# Reading a minibinder interface on a plasmid maintenance killer protein

The target is a plasmid maintenance system killer protein from Coriobacteriia, or possibly one domain of it. Its binding site combines a helical surface rich in charged side chains with a loop rich in proline.

Target sequence: MDIEYANNAMKKVLEDPRLIARKHGDIAKTLTRRMSDLRVASNLSEITHLPPPRRHKLTGNLEGCWGIDVSRNKRLVIRPIGDYDQEDLSTITAIRIEDITDYHER

The starting minibinder, 94 residues long: SANERLGIAIRRHLNEGLAEISVPYDDPKIIKAEVDKLMGGTFKKHGTLTEAKIIVKATEEIVDDRKDFPKLHPIGKYALKLAEENLAKVKAAN

The predicted pose of the binder on its target:
Amino acid sequence: MDIEYANNAMKKVLEDPRLIARKHGDIAKTLTRRMSDLRVASNLSEITHLPPPRRHKLTGNLEGCWGIDVSRNKRLVIRPIGDYDQEDLSTITAIRIEDITDYHER
Amino acid sequence: SANERLGIAIRRHLNEGLAEISVPYDDPKIIKAEVDKLMGGTFKKHGTLTEAKIIVKATEEIVDDRKDFPKLHPIGKYALKLAEENLAKVKAAN
């Protein structure tokens, strides 16, 4: 997929496995794999909703975003961009990485 | 590279197949039979020494991804055992 980033600092880190390892330590292997899978995938439907990586739709203040697990308690927050049908994940071919966050929000 | 893309494709296929087995089924006999079928099909499709090594690496990554999931992790470990046995068999034939 086409991948944008919320900011240039995030882009620098997430495009470089060495920087991922240095910044994200304990989740570095998993995060590197998630980024590789997102780059290679043609569309969002290629990322399974089954755990792992458990792609899931977010709600509340993150409505319109998707979560992708990178650990038991951390996830990528991604936003579909461009022209897509929200009822058809195969039409989502471009995304923005918004954050890596804890998901124990209630 | 072509091998990296093949590795990602194999890992995605195996991860989805193992998840479809691991999540809905609880009977160990059914789980084992379905894992045997999935892995056996993959070994037949990808029979070279290079491909057998790629399958082991892909399965190791699936196991690592499951380390925090007590139901899913043992099923991934069984798949890895089969992949390692396949690599040993392919090495012996070459």
């Amino acid at each position: 997929m086409d991948i944008e980033y919320a900011n240039n600092a995030m882009k620098k880190v997430l495009e470089d496995p060495r920087l991922i390892a240095r910044k994200h330590g304990d989740i570095a292997k998993t995060l590197t794999r998630r980024m590789s899978d997102l780059r290679v995938a043609s569309n969002l439907s290629e990322i399974t909703h089954l755990p792992p990586p458990r792609r899931h739709k977010l709600t509340g203040n993150l409505e319109g975003c998707w979560g992708i697990d990178v650990s038991r308690n951390k996830r990528l927050v991604i936003r579909p961009i461009g022209d897509y049908d929200q009822e058809d994940l195969s039409t989502i071919t471009a995304i923005r990485i918004e954050d890596i966050t804890d998901y124990h929000e209630r | 590279s072509a091998n990296e893309r093949l590795g990602i494709a194999i890992r995605r296929h195996l991860n989805e197949g193992l998840a479809e087995i691991s999540v809905p089924y609880d009977d160990p006999k059914i789980i084992k039979a379905e894992v045997d079928k999935l892995m056996g099909g993959t070994f037949k499709k990808h029979g070279t020494l290079t491909e057998a090594k790629i399958i082991v690496k892909a399965t190791e990554e699936i196991v690592d991804d499951r380390k925090d999931f007590p139901k899913l992790h043992p099923i991934g470990k069984y798949a890895l055992k089969l992949a390692e046995e396949n690599l040993a068999k392919v090495k012996a034939a070459n």

On the target, Arg33, Arg34, Asp37, Val40 and Glu46 lie in helices, while Thr48, Leu50, Pro51, Pro52 and Arg72 lie in loops. The binder meets them mainly with its first and third helices and the loop after the third. All structures and changes in binding described here are computed, and none has been measured.

## Glu16Asn

Compared with the starting design, does the Glu16Asn version bind the target better? Yes, predicted binding improves. In the binder's first helix, Glu16 only grazes the target's Leu50, whereas Asn16 rests against the target's Thr48. A shorter, neutral side chain may fit more comfortably beside this loop. Asn16 is carried forward.

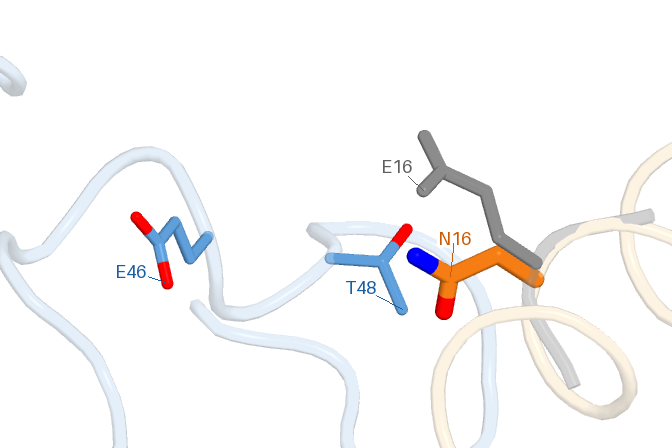
Glu16Asn is shown with the old side chain in gray, the new one in orange, and the target's Glu46 and Thr48 in blue. Only one of the repeated predictions is pictured each time, with dashes for its possible hydrogen bonds; only those that persist from model to model count as bonds in the text.

## Arg12Ile

How would binding shift if the binder took on Arg12Ile? It is predicted to weaken sharply. Arg12, in the first helix, lies against the target's Glu46 and forms a salt bridge with it, a pairing of opposite charges. With isoleucine there, the binder cannot be placed reliably on the target. Losing the charge pair may be costly in this sequence, and Arg12 stays.

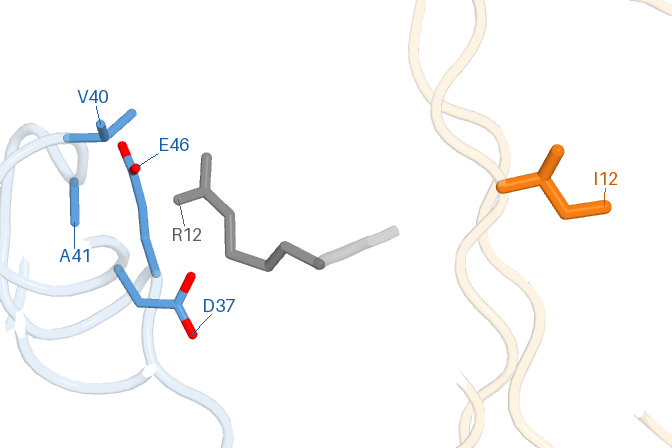
Arg12Ile is laid onto the earlier design's pose, beside the target's Asp37, Val40, Ala41 and Glu46.

## Asn15Tyr/Ala19Arg

Can the Asn15Tyr/Ala19Arg variant out-bind the best design so far? No, it falls far short in the prediction. On the first helix, Asn15 hydrogen-bonds to the backbone of the target's Pro52, and Ala19 sits against the target's Leu50. The variant has no dependable bound arrangement. Both new side chains are much larger and could crowd the target's loop, but their effects cannot be separated. Neither is kept.

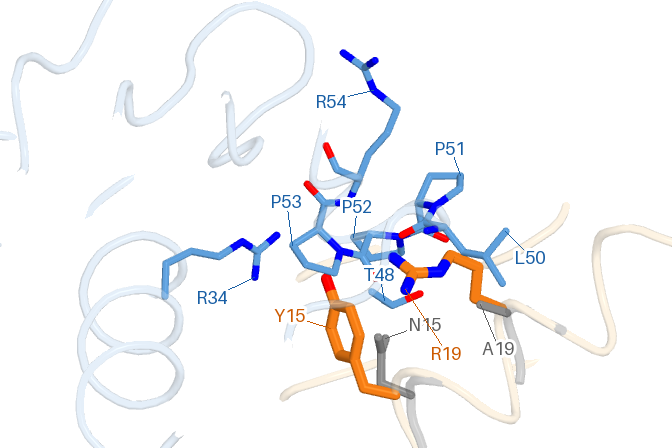
Asn15Tyr/Ala19Arg is laid onto the earlier design's pose, near target residues including Leu50, Pro51 and Pro52.

## Arg11Lys/Asn16Gln

Does Arg11Lys/Asn16Gln improve on the best design so far? No, computed binding declines steeply. The binder's Arg11 leans on the target's Arg33 and forms a salt bridge with its Asp37, while the binder's Asn16 touches the target's Thr48. Both first-helix substitutions look conservative, yet the variant's placement becomes uncertain. Reach and shape may matter at either position, and both substitutions are dropped.

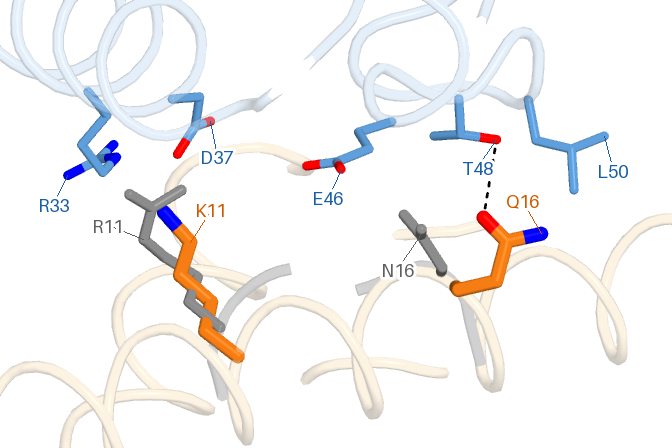
Arg11Lys/Asn16Gln appears with the target's Arg33, Asp37, Glu46, Thr48 and Leu50.

## Glu61Leu

What would Glu61Leu do to binding? It is expected to weaken it greatly. Glu61, in the binder's third helix, lies against the target's Arg33. Leucine keeps that contact, and the binder's Val23 gains one with the target's Pro51, so the contacts alone do not explain the drop. Plausibly, an acidic side chain suits the positively charged neighbor better than a nonpolar one. Glu61 remains.

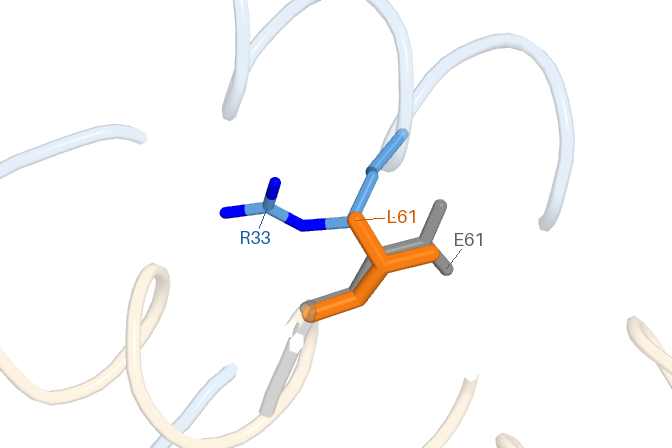
Glu61Leu is shown next to the target's Arg33.

## Val23Ala

Can the Val23Ala variant bind more tightly than the best design so far? Yes, as modelled, it can. Valine and alanine at this first-helix position both make only glancing contact with the target's Leu50, so the contacts offer no clear reason. Alanine generally favors a helix more than valine does, which may help. Ala23 joins Asn16.

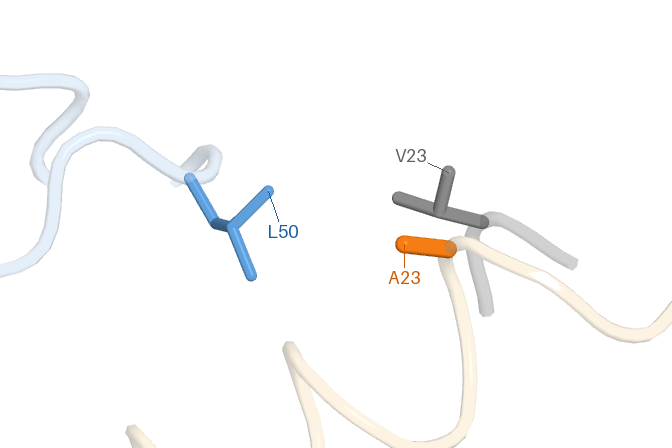
Val23Ala is shown next to the target's Leu50.

## Arg12Ile with Ala23 in place

Now that Ala23 is present, does Arg12Ile improve binding? No, predicted binding again declines severely. The binder gives up the salt bridge from its Arg12 to the target's Glu46, and no trustworthy bound position emerges. The substitution farther along the helix does not rescue isoleucine here, so this design is set aside.

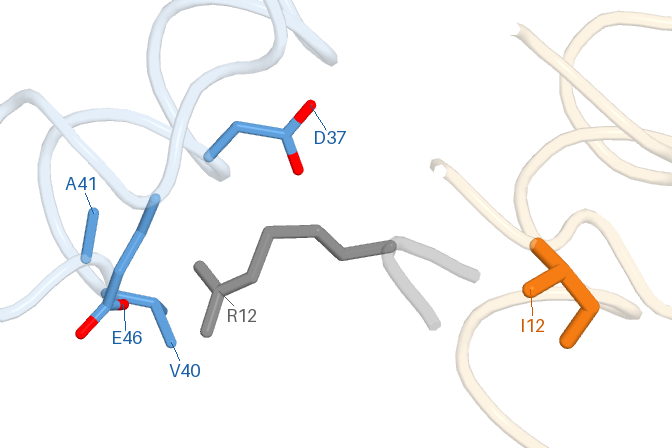
Arg12Ile is overlaid on the earlier design's pose, with the target's Asp37, Val40, Ala41 and Glu46.

## Ile8Val/Leu72Val

How would binding respond to Ile8Val/Leu72Val? The prediction is a large loss. Ile8, in the first helix, nestles against the target's Ser36 and Val40, and Leu72, in the fourth, brushes the target's Pro51 and Pro52. The valines keep the same partners, leaving the loss unexplained by contacts. Each is one carbon smaller and may fill its space less well, though neither can be singled out. Both original residues stay.

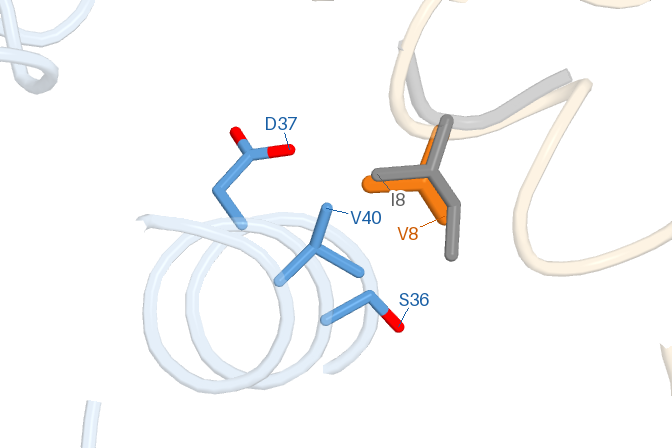
Ile8Val appears with the target's Ser36, Asp37 and Val40.

## Asn15Met

Can Asn15Met beat the best design so far? No, its computed binding falls well short. The hydrogen bond from the binder's Asn15 to the backbone of the target's Pro52 disappears, and methionine merely skims the target's Arg34, Asp37, Pro52 and Pro53. The binder's Phe69 also gains contact with Pro52 as its Asp65 loses it. This suggests that position 15 needs a compact hydrogen-bond donor, which fits the earlier tyrosine design too. Asn15 is retained.

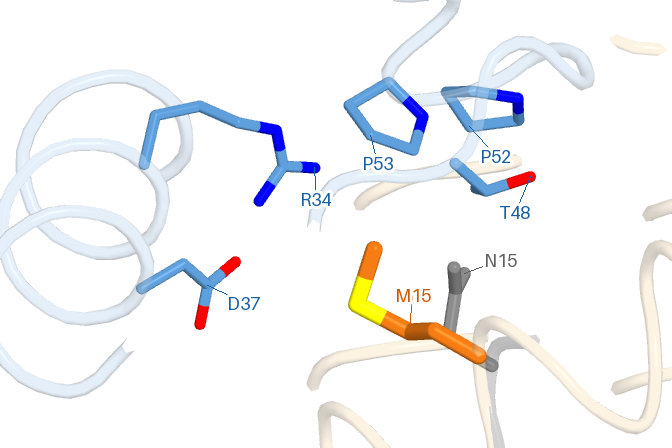
Asn15Met is shown among the target's Arg34, Asp37, Thr48, Pro52 and Pro53.

## Asp68Gly

Against the best design so far, is the Asp68Gly version an improvement? No, modelled binding declines heavily. Asp68, in the loop after the binder's third helix, rests on the target's Arg72, and with glycine the complex can no longer be predicted with confidence. Glycine removes a negative charge beside that arginine and makes the backbone more flexible, either of which could hurt. Asp68 stays.

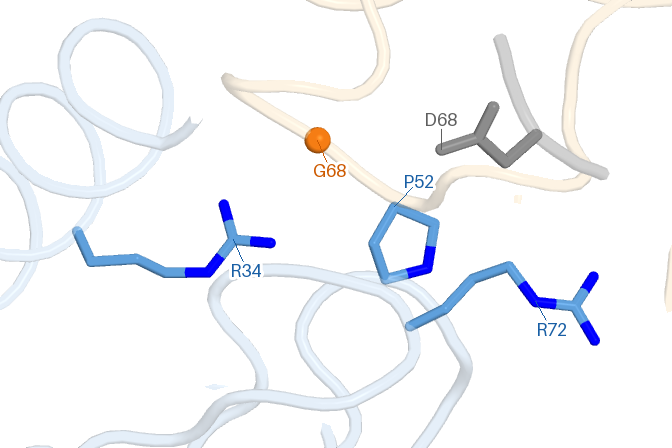
Asp68Gly is laid onto the earlier design's pose, near the target's Arg34, Pro52 and Arg72.

## Arg12Lys

Which way would binding move with Arg12Lys? It is predicted to weaken. Lysine preserves the salt bridge to the target's Glu46, but the binder's Ile8, Asp65 and Asp68 lose contact with the target's Ser36, Pro52 and Arg72, respectively. The binder's Arg11 also comes near the target's Arg34, a like charge. Keeping the salt bridge apparently does not guarantee the same fit elsewhere, and lysine is not adopted.

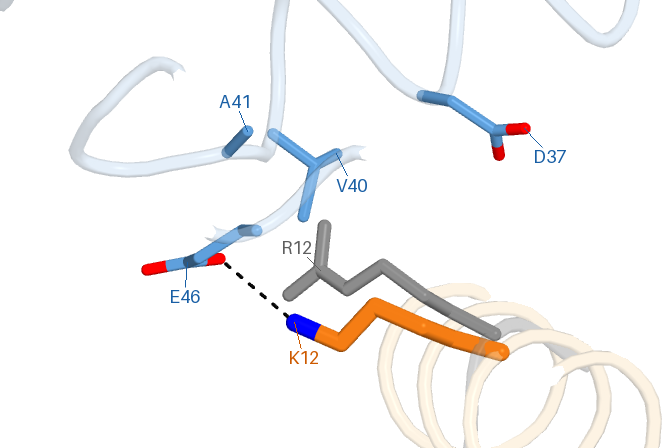
Arg12Lys appears with the target's Asp37, Val40, Ala41 and Glu46.

## Pro24Lys

Can the Pro24Lys variant out-bind the best design so far? Yes, it is predicted to. Neither residue at this first-helix position keeps steady contact with the target. Elsewhere, the binder's Arg11 gains a hydrogen bond to the backbone of the target's Arg33, and the binder's Arg12 settles against the target's Glu46. Less favorably, Arg11 nears the target's positive Arg34, and the binder's Asp65 leaves the target's Pro52.

Proline lacks the backbone hydrogen that helices use for bonding, so replacing it may help indirectly through the shape of the helix. Lys24 is carried forward with Asn16 and Ala23.

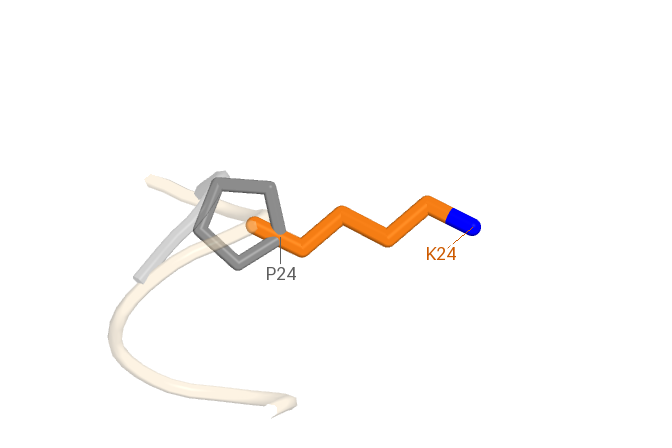
Pro24Lys is shown with no target residue close enough to draw.

## Arg12Ile/Leu14Ile

Does the Arg12Ile/Leu14Ile version bind better than the best design so far? Yes, computed binding improves. Position 12 trades its salt bridge with the target's Glu46 for close contact with the target's Asp37. Position 14, also in the first helix, has no lasting target contact before or after. The binder's Asp65 returns to the target's Pro52, and the binder's Arg11 no longer sits close to the target's Arg34.

The earlier Ile12 designs lack both Ile14 and Lys24. Either or both may let the helix sit in a way that suits Ile12, but no design isolates the cause. Both new isoleucines are kept.

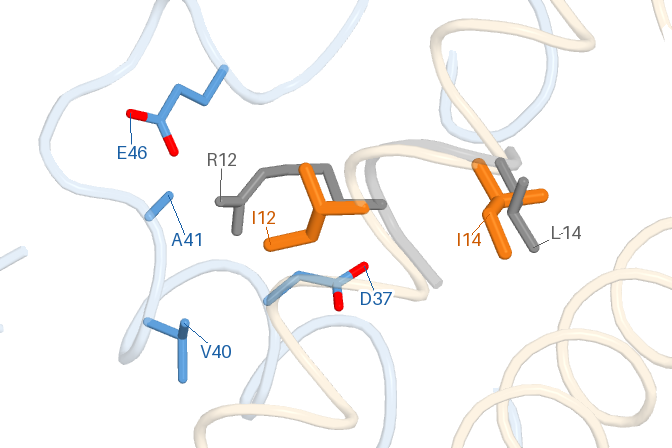
Arg12Ile/Leu14Ile is shown with the target's Asp37, Val40, Ala41 and Glu46.

## Ala19Ile

How would binding change if the binder took on Ala19Ile? It is expected to weaken markedly. Isoleucine still touches the target's Leu50, but the binder's Asn16, Ala23 and Asp65 lose the target's Thr48, Leu50 and Pro52, respectively. The binder's Phe69 picks up Pro52, and its Arg11 again approaches the target's like-charged Arg34. The extra bulk probably wedges the first helix away from the loop, so Ala19 stays.

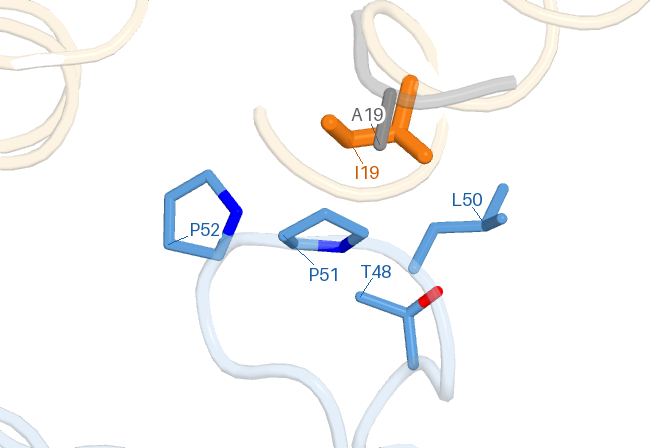
Ala19Ile appears beside the target's Thr48, Leu50, Pro51 and Pro52.

## Lys57Gln

Can Lys57Gln outdo the best design so far? No, the two roughly tie in predicted binding. Position 57 is in the binder's third helix, where neither lysine nor glutamine consistently reaches the target. Its charge seems to matter little, and Lys57 remains.

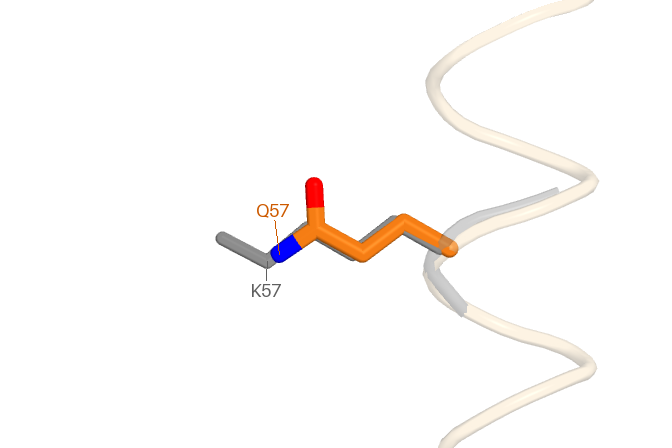
Lys57Gln is shown with no target residue near enough to include.

## Phe69Glu

Does Phe69Glu give better binding than the best design so far? No, modelled binding is on a par. Phe69, in the loop after the binder's third helix, only brushes the target's Pro51, and glutamate makes no persistent contact. There is probably little to lose here. The substitution is not kept.

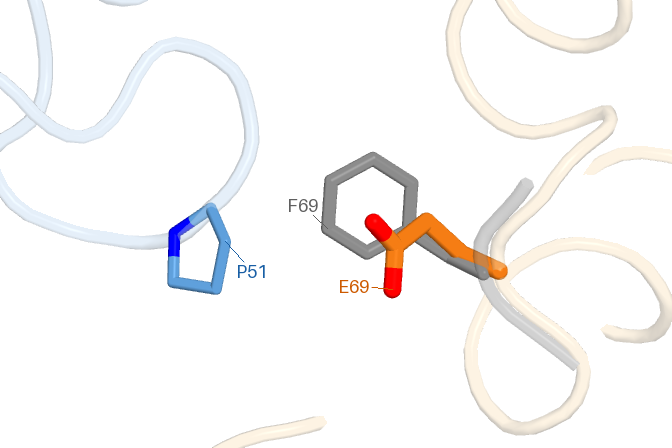
Phe69Glu is shown near the target's Pro51.

## What this target wants from a binder

The best design overall carries Arg12Ile/Leu14Ile/Glu16Asn/Val23Ala/Pro24Lys. It is predicted to bind far better than the start, and its interface is modelled with confidence.

Its sequence: SANERLGIAIRIHINNGLAEISAKYDDPKIIKAEVDKLMGGTFKKHGTLTEAKIIVKATEEIVDDRKDFPKLHPIGKYALKLAEENLAKVKAAN

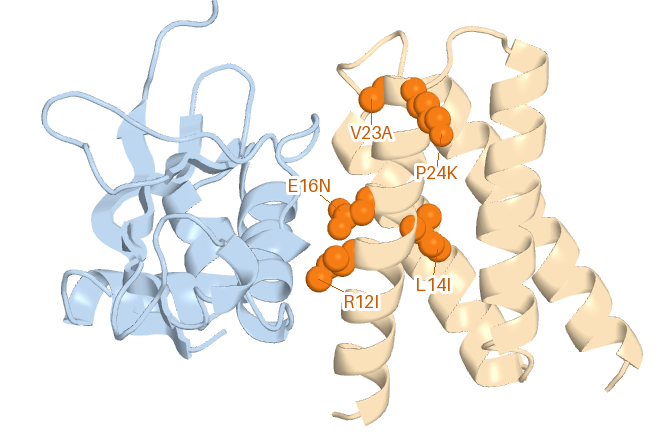
The whole final complex is shown with the target in pale blue, the binder in pale orange, and side chains that differ from the start as orange spheres.

Against the target's helical surface, the predictions favor Ile8 on the target's Ser36 and Val40, and Arg11 paired with the target's Asp37. They also favor acidic binder residues facing the target's arginines: Glu61, Asp64 and Asp65 around Arg33, with Asp65 also reaching Arg34, and Asp68 near Arg72. Leucine at binder position 61 and glycine at 68 are best avoided.

Along the target's proline-rich loop, the predictions favor compact side chains. The binder's Asn15 and Asn16 hydrogen-bond to the target's backbone at Pro52 and Glu46, respectively, while its Ala19 and Ala23 lie against the target's Leu50. Larger residues at binder positions 15 and 19 fare poorly.

Binder position 12 depends on its surroundings. Arginine is preferred to lysine or isoleucine in the earlier sequences, and isoleucine is favored only in the company of Ile14 and Lys24. Away from direct contact, the predictions prefer lysine to proline at position 24, and are largely indifferent to the substitutions tried at 57 and 69.